# A Helical Minibinder Against a Toxin-Binding Domain

How does a small protein grip a helical surface that is greasy in the middle and charged at the edges? The target is an antitoxin Xre/MbcA/ParS-like toxin-binding domain-containing protein from Roseivivax, and the sequence shown may be one domain of it. Methionine, leucine and valine lie beside threonine and serine on its surface, with histidine, lysine and arginine close by. A partner must suit all of these at once.

Every structure and every outcome below is computed; no binding has been measured.

The target sequence: MHESSTESRRKLIELLEAKVGRERAREFLHTPNPILGWQKPAEILDADHLGLMRMTVLVTSMGRESVAA

The starting 76-residue minibinder, the first incumbent: SRELRPVEREQVAALAKAIIKIFREAGFSDEEIEEFIRDAAEDRRFREEVANDVARLLPEFAPELREIQRRLRAAA

Predicted complex (target, then binder):
């Protein structure tokens, strides 16, 4: 469905903002990230189905990493 | 080949558990979750990339995924 990718991206951005705040979320989205092969999260999120999957894993894991540290 | 080896099926099953847990927390529908699981079953690149990310970012799944990956390399 066309809305699934657009809605999923919006939902992920909202989740990220809820976790780290809007300013930190914007910085995160535009900063090359080593987990993503030094690509920017914003670019990966918009690229393809694998990118959406990888971003979902990354964003939903935030906060949980502090337990595993 | 279209059919998965037993160790590859184990990898898909382990990824499905992780995908279900984290994607329901993120608010994805069951249909979207099933689509991602299908991708993991049908696309080796997708499966391997996701397994690496999940093992790195979700420690509770890492021991199982890393062991399966070792067996995949041994069965090459």
């Amino acid at each position: 469905m066309h809305e699934s990718s657009t809605e999923s991206r919006r939902k992920l951005i909202e989740l990220l903002e809820a976790k780290v705040g809007r300013e930190r979320a914007r910085e995160f989205l535009h900063t090359p990230n080593p987990i993503l092969g030094w690509q920017k999260p914003a670019e990966i999120l918009d690229a393809d189905h694998l990118g959406l999957m990888r971003m979902t894993v990354l964003v939903t894991s935030m906060g949980r990493e502090s337990v595993a540290a | 080949s279209r059919e998965l080896r037993p160790v590859e099926r184990e990898q898909v099953a382990a990824l499905a558990k992780a995908i279900i847990k984290i994607f329901r927390e993120a608010g994805f529908s069951d249909e979207e979750i099933e689509e991602f699981i299908r991708d993991a079953a049908e696309d080796r690149r997708f499966r391997e990339e996701v397994a690496n990310d999940v093992a790195r970012l979700l420690p509770e799944f890492a021991p199982e995924l890393r062991e399966i990956q070792r067996r995949l390399r041994a069965a090459a």

In the starting model, binder Phe23, Phe36, Phe46 and Val50 cover target Met53, while binder Glu25 and Glu60 pair with target Arg64 and binder Asp53 with target Arg54. Each step below changes the incumbent of that moment.

## Helix 4 and the first loop

The first step is P63E, on helix 4 of the binder. Binding strength for the P63E variant seems level with the incumbent's, as predicted, so the incumbent stays. Neither Pro63 nor Glu63 has a steady target contact. The added negative charge probably has little to act on.

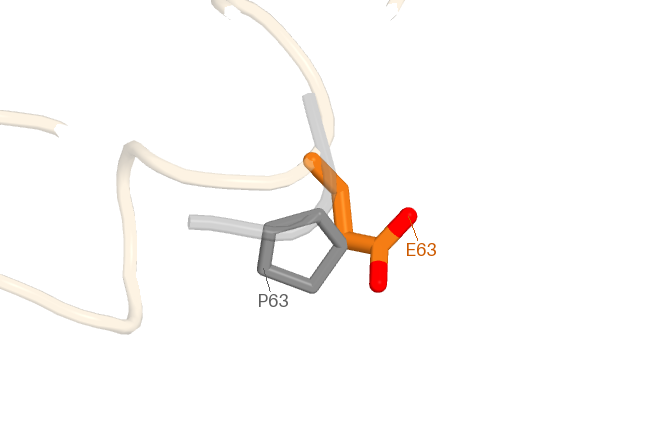
Close-up of P63E, with the old side chain gray, the new one orange and the target's residues blue; no target residue is close enough to be drawn. Throughout, dashed lines are the polar contacts of just the one model drawn; a bond that most other predictions lack is treated as absent in the text.

The next step, G27Y, falls in the loop after helix 1. When you put G27Y into the binder, predicted affinity for the target holds, and the incumbent is kept. The backbone of Gly27 hydrogen-bonds to target Lys11, whereas Tyr27 only grazes that lysine. Elsewhere, binder Phe28 now packs against Lys11 and binder Ile22 against target Thr56, which may make up for the lost bond.

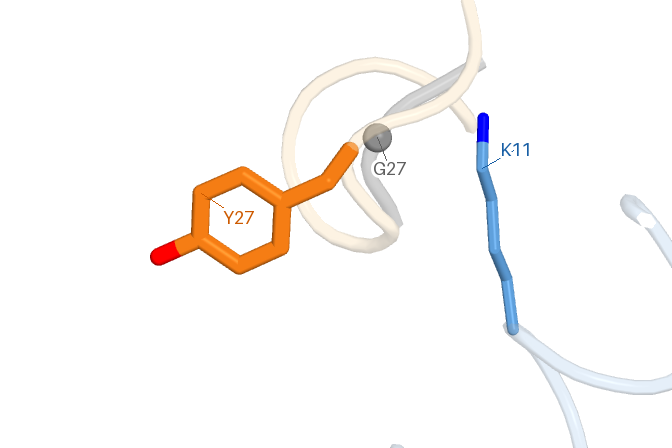
Close-up of G27Y beside target Lys11.

## The helix 2 and helix 3 face, and the second loop

Three changes come together here: F36Y on helix 2, with E49L and V54D on helix 3. Scoring F36Y/E49L/V54D suggests far poorer predicted binding to the target, and the incumbent remains. Before the changes, Phe36 covers target His49, Leu52 and Met53, Glu49 lies on target Leu50, and Val54 meets target Val57. Afterwards the model cannot place the binder with confidence, so its new contacts are unknown. A charge at position 54, facing a valine, is a plausible problem, but the step cannot separate the three.

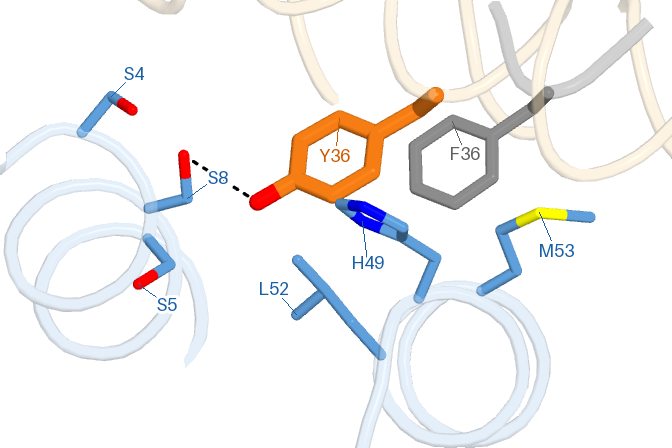
Close-up of F36Y, with target Ser4, Ser5, Ser8, His49, Leu52 and Met53.

L58H changes the loop between helices 3 and 4. Carrying L58H, the binder forms an interaction with the target that is predicted to be stronger than the incumbent's, and the change is carried forward. Leu58 packs on target Ser61 and Arg64. The His58 side chain instead hydrogen-bonds to the backbone of target Val57 and to target Thr60, and still packs on Thr60 and Ser61. A polar side chain probably suits these polar neighbors better than a greasy one.

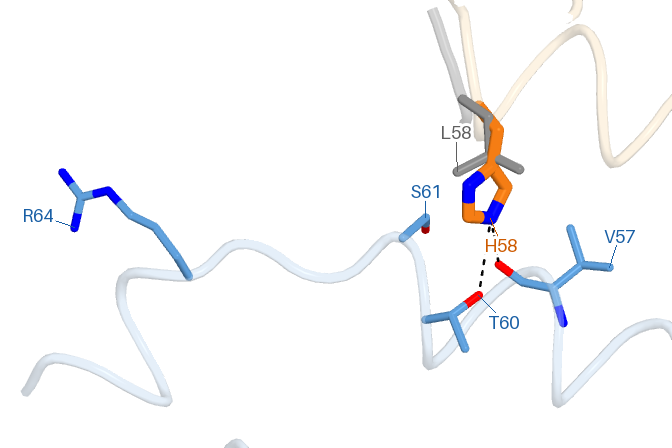
Close-up of L58H, with target Val57, Thr60, Ser61 and Arg64.

The next step combines I22V on helix 1, E32W on helix 2 and F46L on helix 3. Binding strength for the I22V/E32W/F46L variant seems lower than the incumbent's, again as a prediction, so none is kept. Val22 still packs on target Thr60, and Leu46 still covers target Leu50 and Met53. The larger shift is at position 32, where Glu32 hydrogen-bonds to target Ser8 and forms a salt bridge with target Lys11, while Trp32 packs on target Glu3, Ser8 and Leu52. Losing the negative charge opposite lysine may hurt, though the three changes are not isolated.

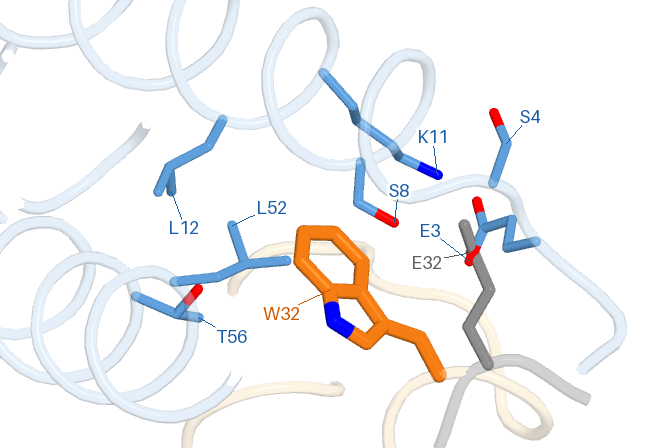
Close-up of E32W, with target Glu3, Ser4, Ser8, Lys11, Leu12, Leu52 and Thr56.

F36Y now stands alone on helix 2. When you put F36Y into the binder, predicted affinity for the target falls, and Phe36 is retained. Tyr36 still packs on target His49 and Met53 but no longer on Leu52, and binder His58 gains a hydrogen bond to target Arg64. The contacts show a modest loss here without establishing it as the cause.

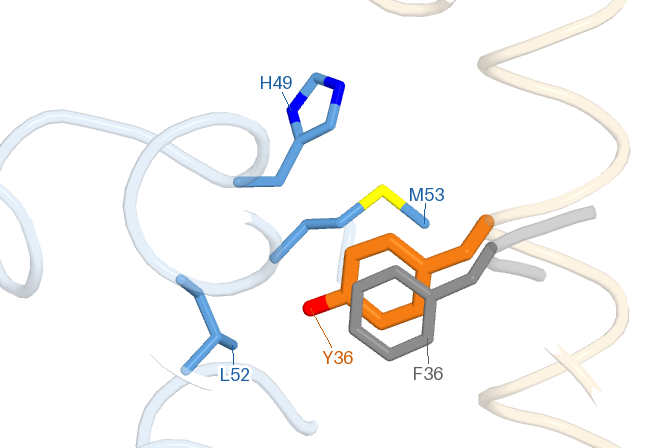
Close-up of F36Y, with target His49, Leu52 and Met53.

## The outer sides of helices 2 and 3

N52E adds a negative charge on helix 3. Scoring N52E suggests unchanged predicted binding to the target, and the incumbent stands. Neither Asn52 nor Glu52 makes a steady target contact, so the charge probably sits too far out to matter.

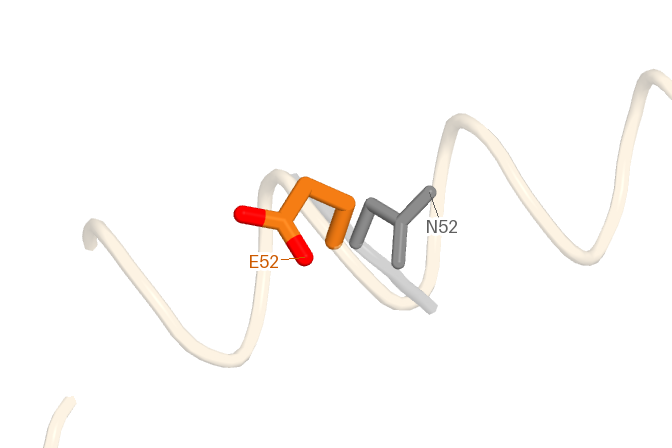
Close-up of N52E; no target residue is close enough to be drawn.

E35A trims a side chain on helix 2. Carrying E35A, the binder forms an interaction with the target that is predicted to match the incumbent's, so Glu35 stays. In this incumbent, Glu35 makes only slight contact with target Ser4, and Ala35 has no steady contact. There is little interaction to lose.

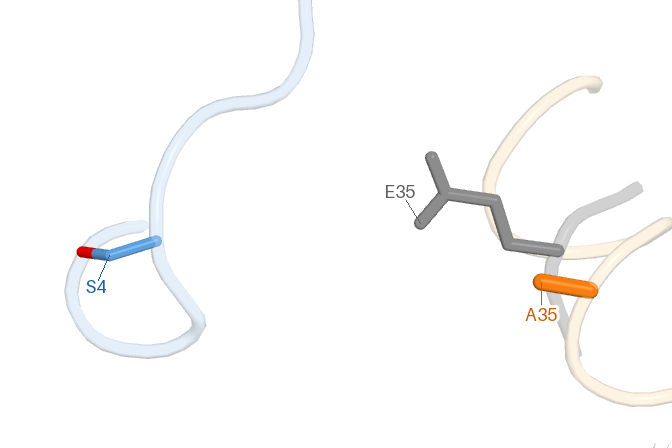
Close-up of E35A beside target Ser4.

The next step joins G27Y in the first loop, E32N on helix 2 and H58Q in the second loop. Binding strength for the G27Y/E32N/H58Q variant seems far lower than the incumbent's, by prediction, and all three are dropped. Residue 27 touches target Lys11 only lightly before and after. Asn32 loses both the hydrogen bond to target Ser8 and the salt bridge with Lys11, leaving a slight touch on Ser8. Gln58 keeps the hydrogen bonds to the Val57 backbone and Thr60 of the target but loses the packing on Thr60 and Ser61. The missing charge at position 32 may contribute, but the blame cannot be divided.

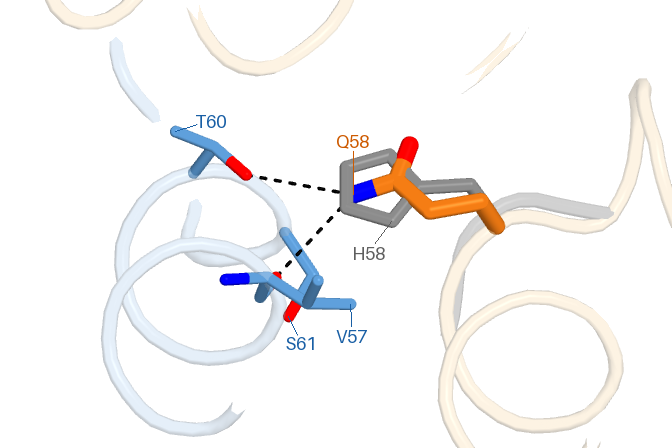
Close-up of H58Q, with target Val57, Thr60 and Ser61.

## Helix 2 and the surrounding surface

E31A and F36D on helix 2 arrive with A55V on helix 3. When you put E31A/F36D/A55V into the binder, predicted affinity for the target rises, and all three join the incumbent. Positions 31 and 55 have no steady target contact before or after. Phe36 packs on target His49, Leu52 and Met53, whereas Asp36 barely reaches His49 and Met53. Binder Ala40 now packs on Met53, Phe28 on target Lys11 and Glu25 on target Thr60, while hydrogen bonds from binder Glu32 to Ser8 and from binder Asp39 to His49 disappear. This mixed exchange does not explain the gain, nor does it show which change earns it.

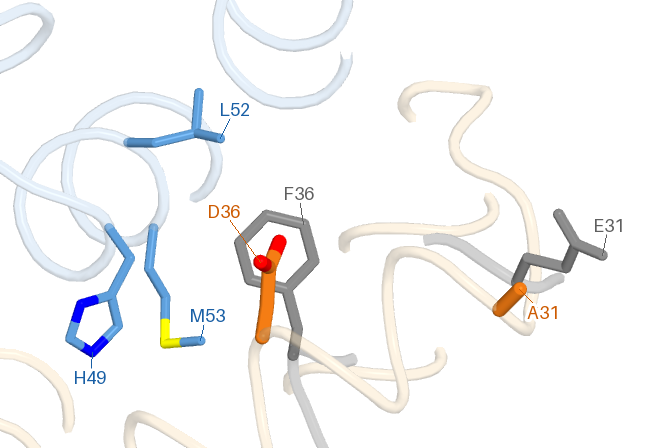
Close-up of F36D and E31A, with target His49, Leu52 and Met53.

P63E returns on helix 4, now against a different incumbent. Scoring P63E suggests unchanged predicted binding to the target, and Pro63 stays. As before, neither side chain has a steady target contact, which fits the small effect.

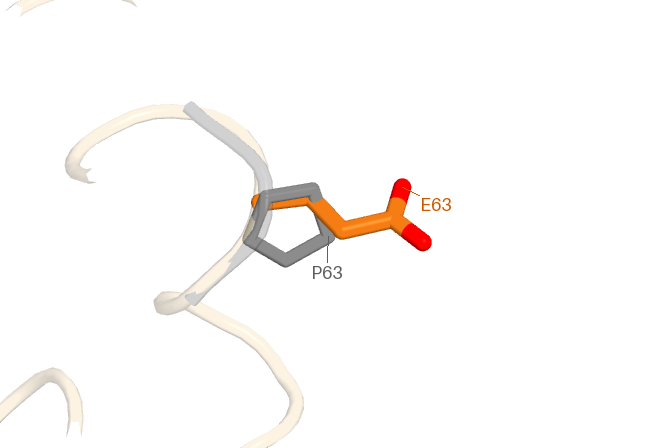
Close-up of P63E in the new setting; no target residue is close enough to be drawn.

P6A lies near the start of helix 1. Carrying P6A, the binder forms an interaction with the target that is predicted to match the incumbent's, which is left as it was. Neither Pro6 nor Ala6 steadily meets the target, so the swap probably has no direct role in binding.

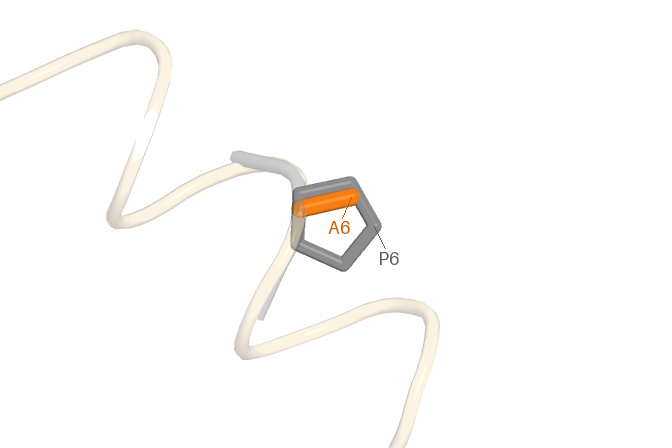
Close-up of P6A; no target residue is close enough to be drawn.

R56K, on helix 3, exchanges one positive side chain for another. Binding strength for the R56K variant seems level with the incumbent's in this prediction, and Arg56 remains. Arg56 only brushes target Ile35, and Lys56 makes no steady contact. The preserved charge and the slight initial contact both fit a small effect.

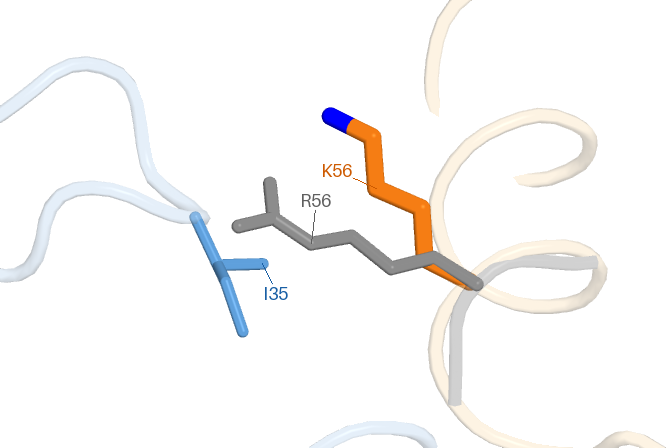
Close-up of R56K beside target Ile35.

E35D shortens an acidic side chain on helix 2. When you put E35D into the binder, predicted affinity for the target holds, and Glu35 is kept. Glu35 has no steady contact in this incumbent, and Asp35 merely skims target His2. The charge is unchanged and little else differs.

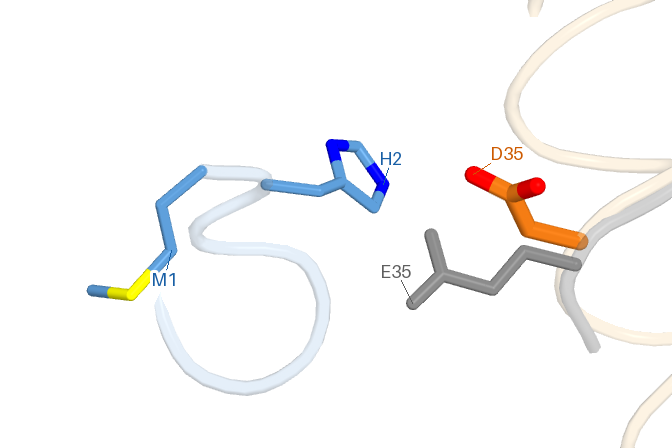
Close-up of E35D, with target Met1 and His2.

## Where the helices converge

R45P replaces a long, charged side chain on helix 3. Scoring R45P suggests poorer predicted binding to the target, so Arg45 stays. Arg45 forms a salt bridge with target Asp48 and packs on target Leu50; Pro45 has no steady contact. Binder Glu25, Phe28 and Ala40 also lose their packing on target Thr60, Lys11 and Met53, despite new contacts from binder Glu32, Asp36 and Phe46. Proline cannot supply the positive charge that pairs with Asp48, a likely part of the loss.

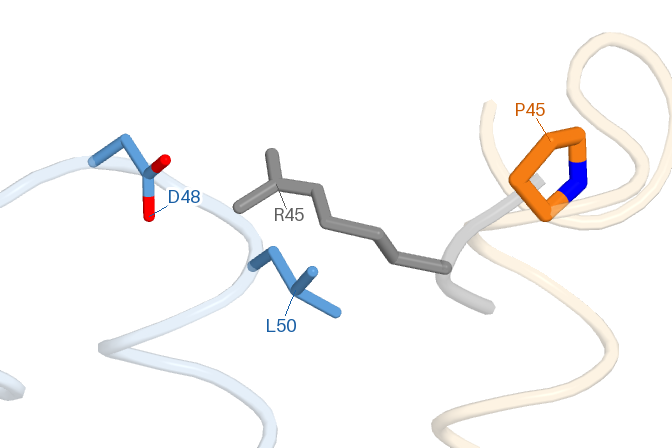
Close-up of R45P, with target Asp48 and Leu50.

A26S adds a hydroxyl near the end of helix 1. Carrying A26S, the binder forms an interaction with the target that is predicted to be weaker than the incumbent's, and Ala26 is retained. Ala26 lightly touches target Leu15, Thr56 and Thr60; Ser26 reaches only Leu15 and Thr60. Binder Glu25 loses its packing on Thr60, and Phe28 its packing on target Lys11. The added polarity may be unwelcome beside Leu15.

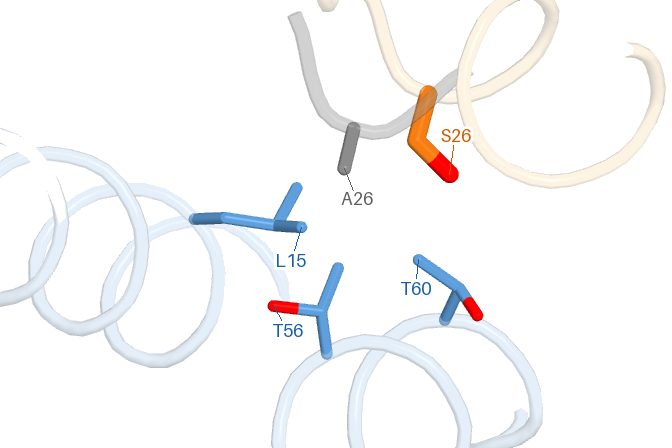
Close-up of A26S, with target Leu15, Thr56 and Thr60.

H58N revisits the second loop. Binding strength for the H58N variant seems level with the incumbent's, as modelled, and His58 stays. His58 hydrogen-bonds to the Val57 backbone and Arg64 of the target and packs on Thr60 and Ser61. Asn58 keeps only the bond to Arg64, while binder Ile22 gains packing on Val57. Both side chains are polar, which may matter more here than the exact set of contacts.

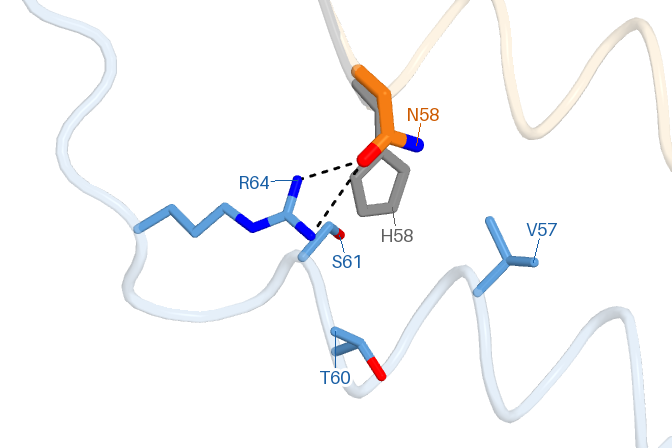
Close-up of H58N, with target Val57, Thr60, Ser61 and Arg64.

A40I enlarges a side chain on helix 2. When you put A40I into the binder, predicted affinity for the target holds, and Ala40 remains. Ala40 packs on target Met53, but the bulkier Ile40 only grazes it. Binder Ile19 and Glu25 lose contacts with Met53 and Thr60, while binder Glu35, Asp36 and Phe46 gain others with Met1, Met53 and His49. These shifts may roughly cancel.

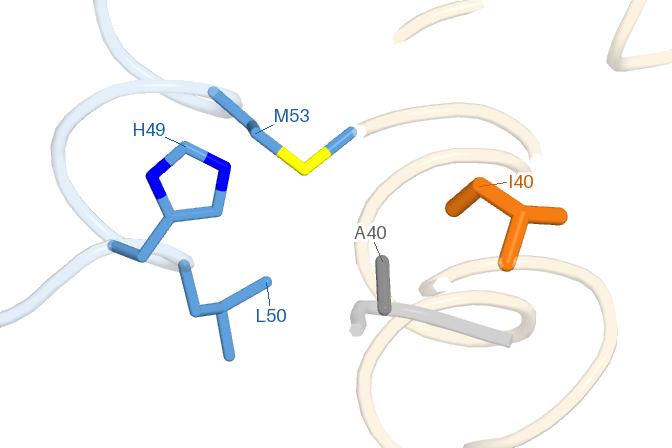
Close-up of A40I, with target His49, Leu50 and Met53.

F23D puts a negative charge on helix 1. Scoring F23D suggests better predicted binding to the target, and the change is carried forward. Phe23 packs on target Met53 and Thr56, while Asp23 hardly touches either. Packing on Met53 from binder Ile19 and Ala40 also goes, as does the salt bridge between binder Arg45 and target Asp48. In return, binder Ile22 packs on Thr56 and Val57, and binder Glu25 forms a salt bridge with target Lys19. That new pairing of opposite charges may help offset the losses.

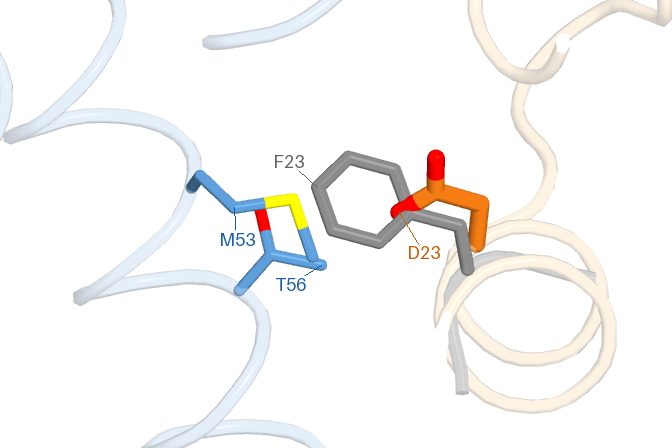
Close-up of F23D, with target Met53 and Thr56.

## The complete complex

The overall best design carries F23D, E31A, F36D, A55V and L58H. Its predicted binding is far better than the starting design's, and its interface is modelled with confidence.

The best design: SRELRPVEREQVAALAKAIIKIDREAGFSDAEIEEDIRDAAEDRRFREEVANDVVRLHPEFAPELREIQRRLRAAA

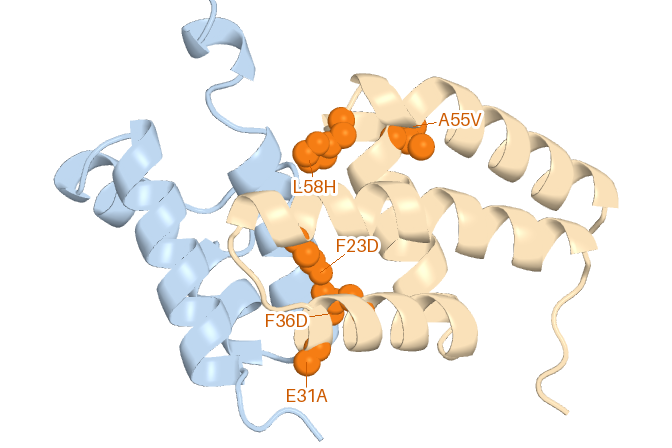
The whole final complex, with the target pale blue, the binder pale orange and the side chains that differ from the start shown as orange spheres.

## What this target wants from a binder

The predictions favor a greasy center with polar and charged surroundings. In the best model, binder Ile22, Phe46, Val50, Val54 and Leu57 supply the greasy contacts, mainly with target Leu50, Met53 and Val57. None of these is tested alone, but I22V, F46L and V54D appear only in groups predicted to be poorer, so keeping them is the cautious choice.

More grease is not always better. At position 23, aspartate is predicted to beat phenylalanine. At position 36, tyrosine alone is predicted to be worse than phenylalanine, while aspartate appears only within a favorable trio, so its own value is unsettled.

Position 58 wants a polar side chain: histidine is predicted to improve on leucine, and asparagine to equal histidine. Glutamine appears only in a poor combination, which leaves it unjudged.

Acids suit the target's basic residues. In the best model, binder Glu25 pairs with target Lys19, Glu49 and Asp53 with Arg54, and Glu60 with Arg64. Glu32 is worth keeping, since both groups that replace it are predicted to be poorer, though neither isolates it. Binder Lys21, close to target Arg64, is an untested like-charge clash.

The predictions also favor avoiding proline at 45 and serine at 26. Arg45 merits keeping, although its salt bridge is absent from the best model and so is not essential. Positions 6, 35, 52, 56 and 63 tolerate the single changes tried, as do 27 and 40, which leaves them free for other design needs.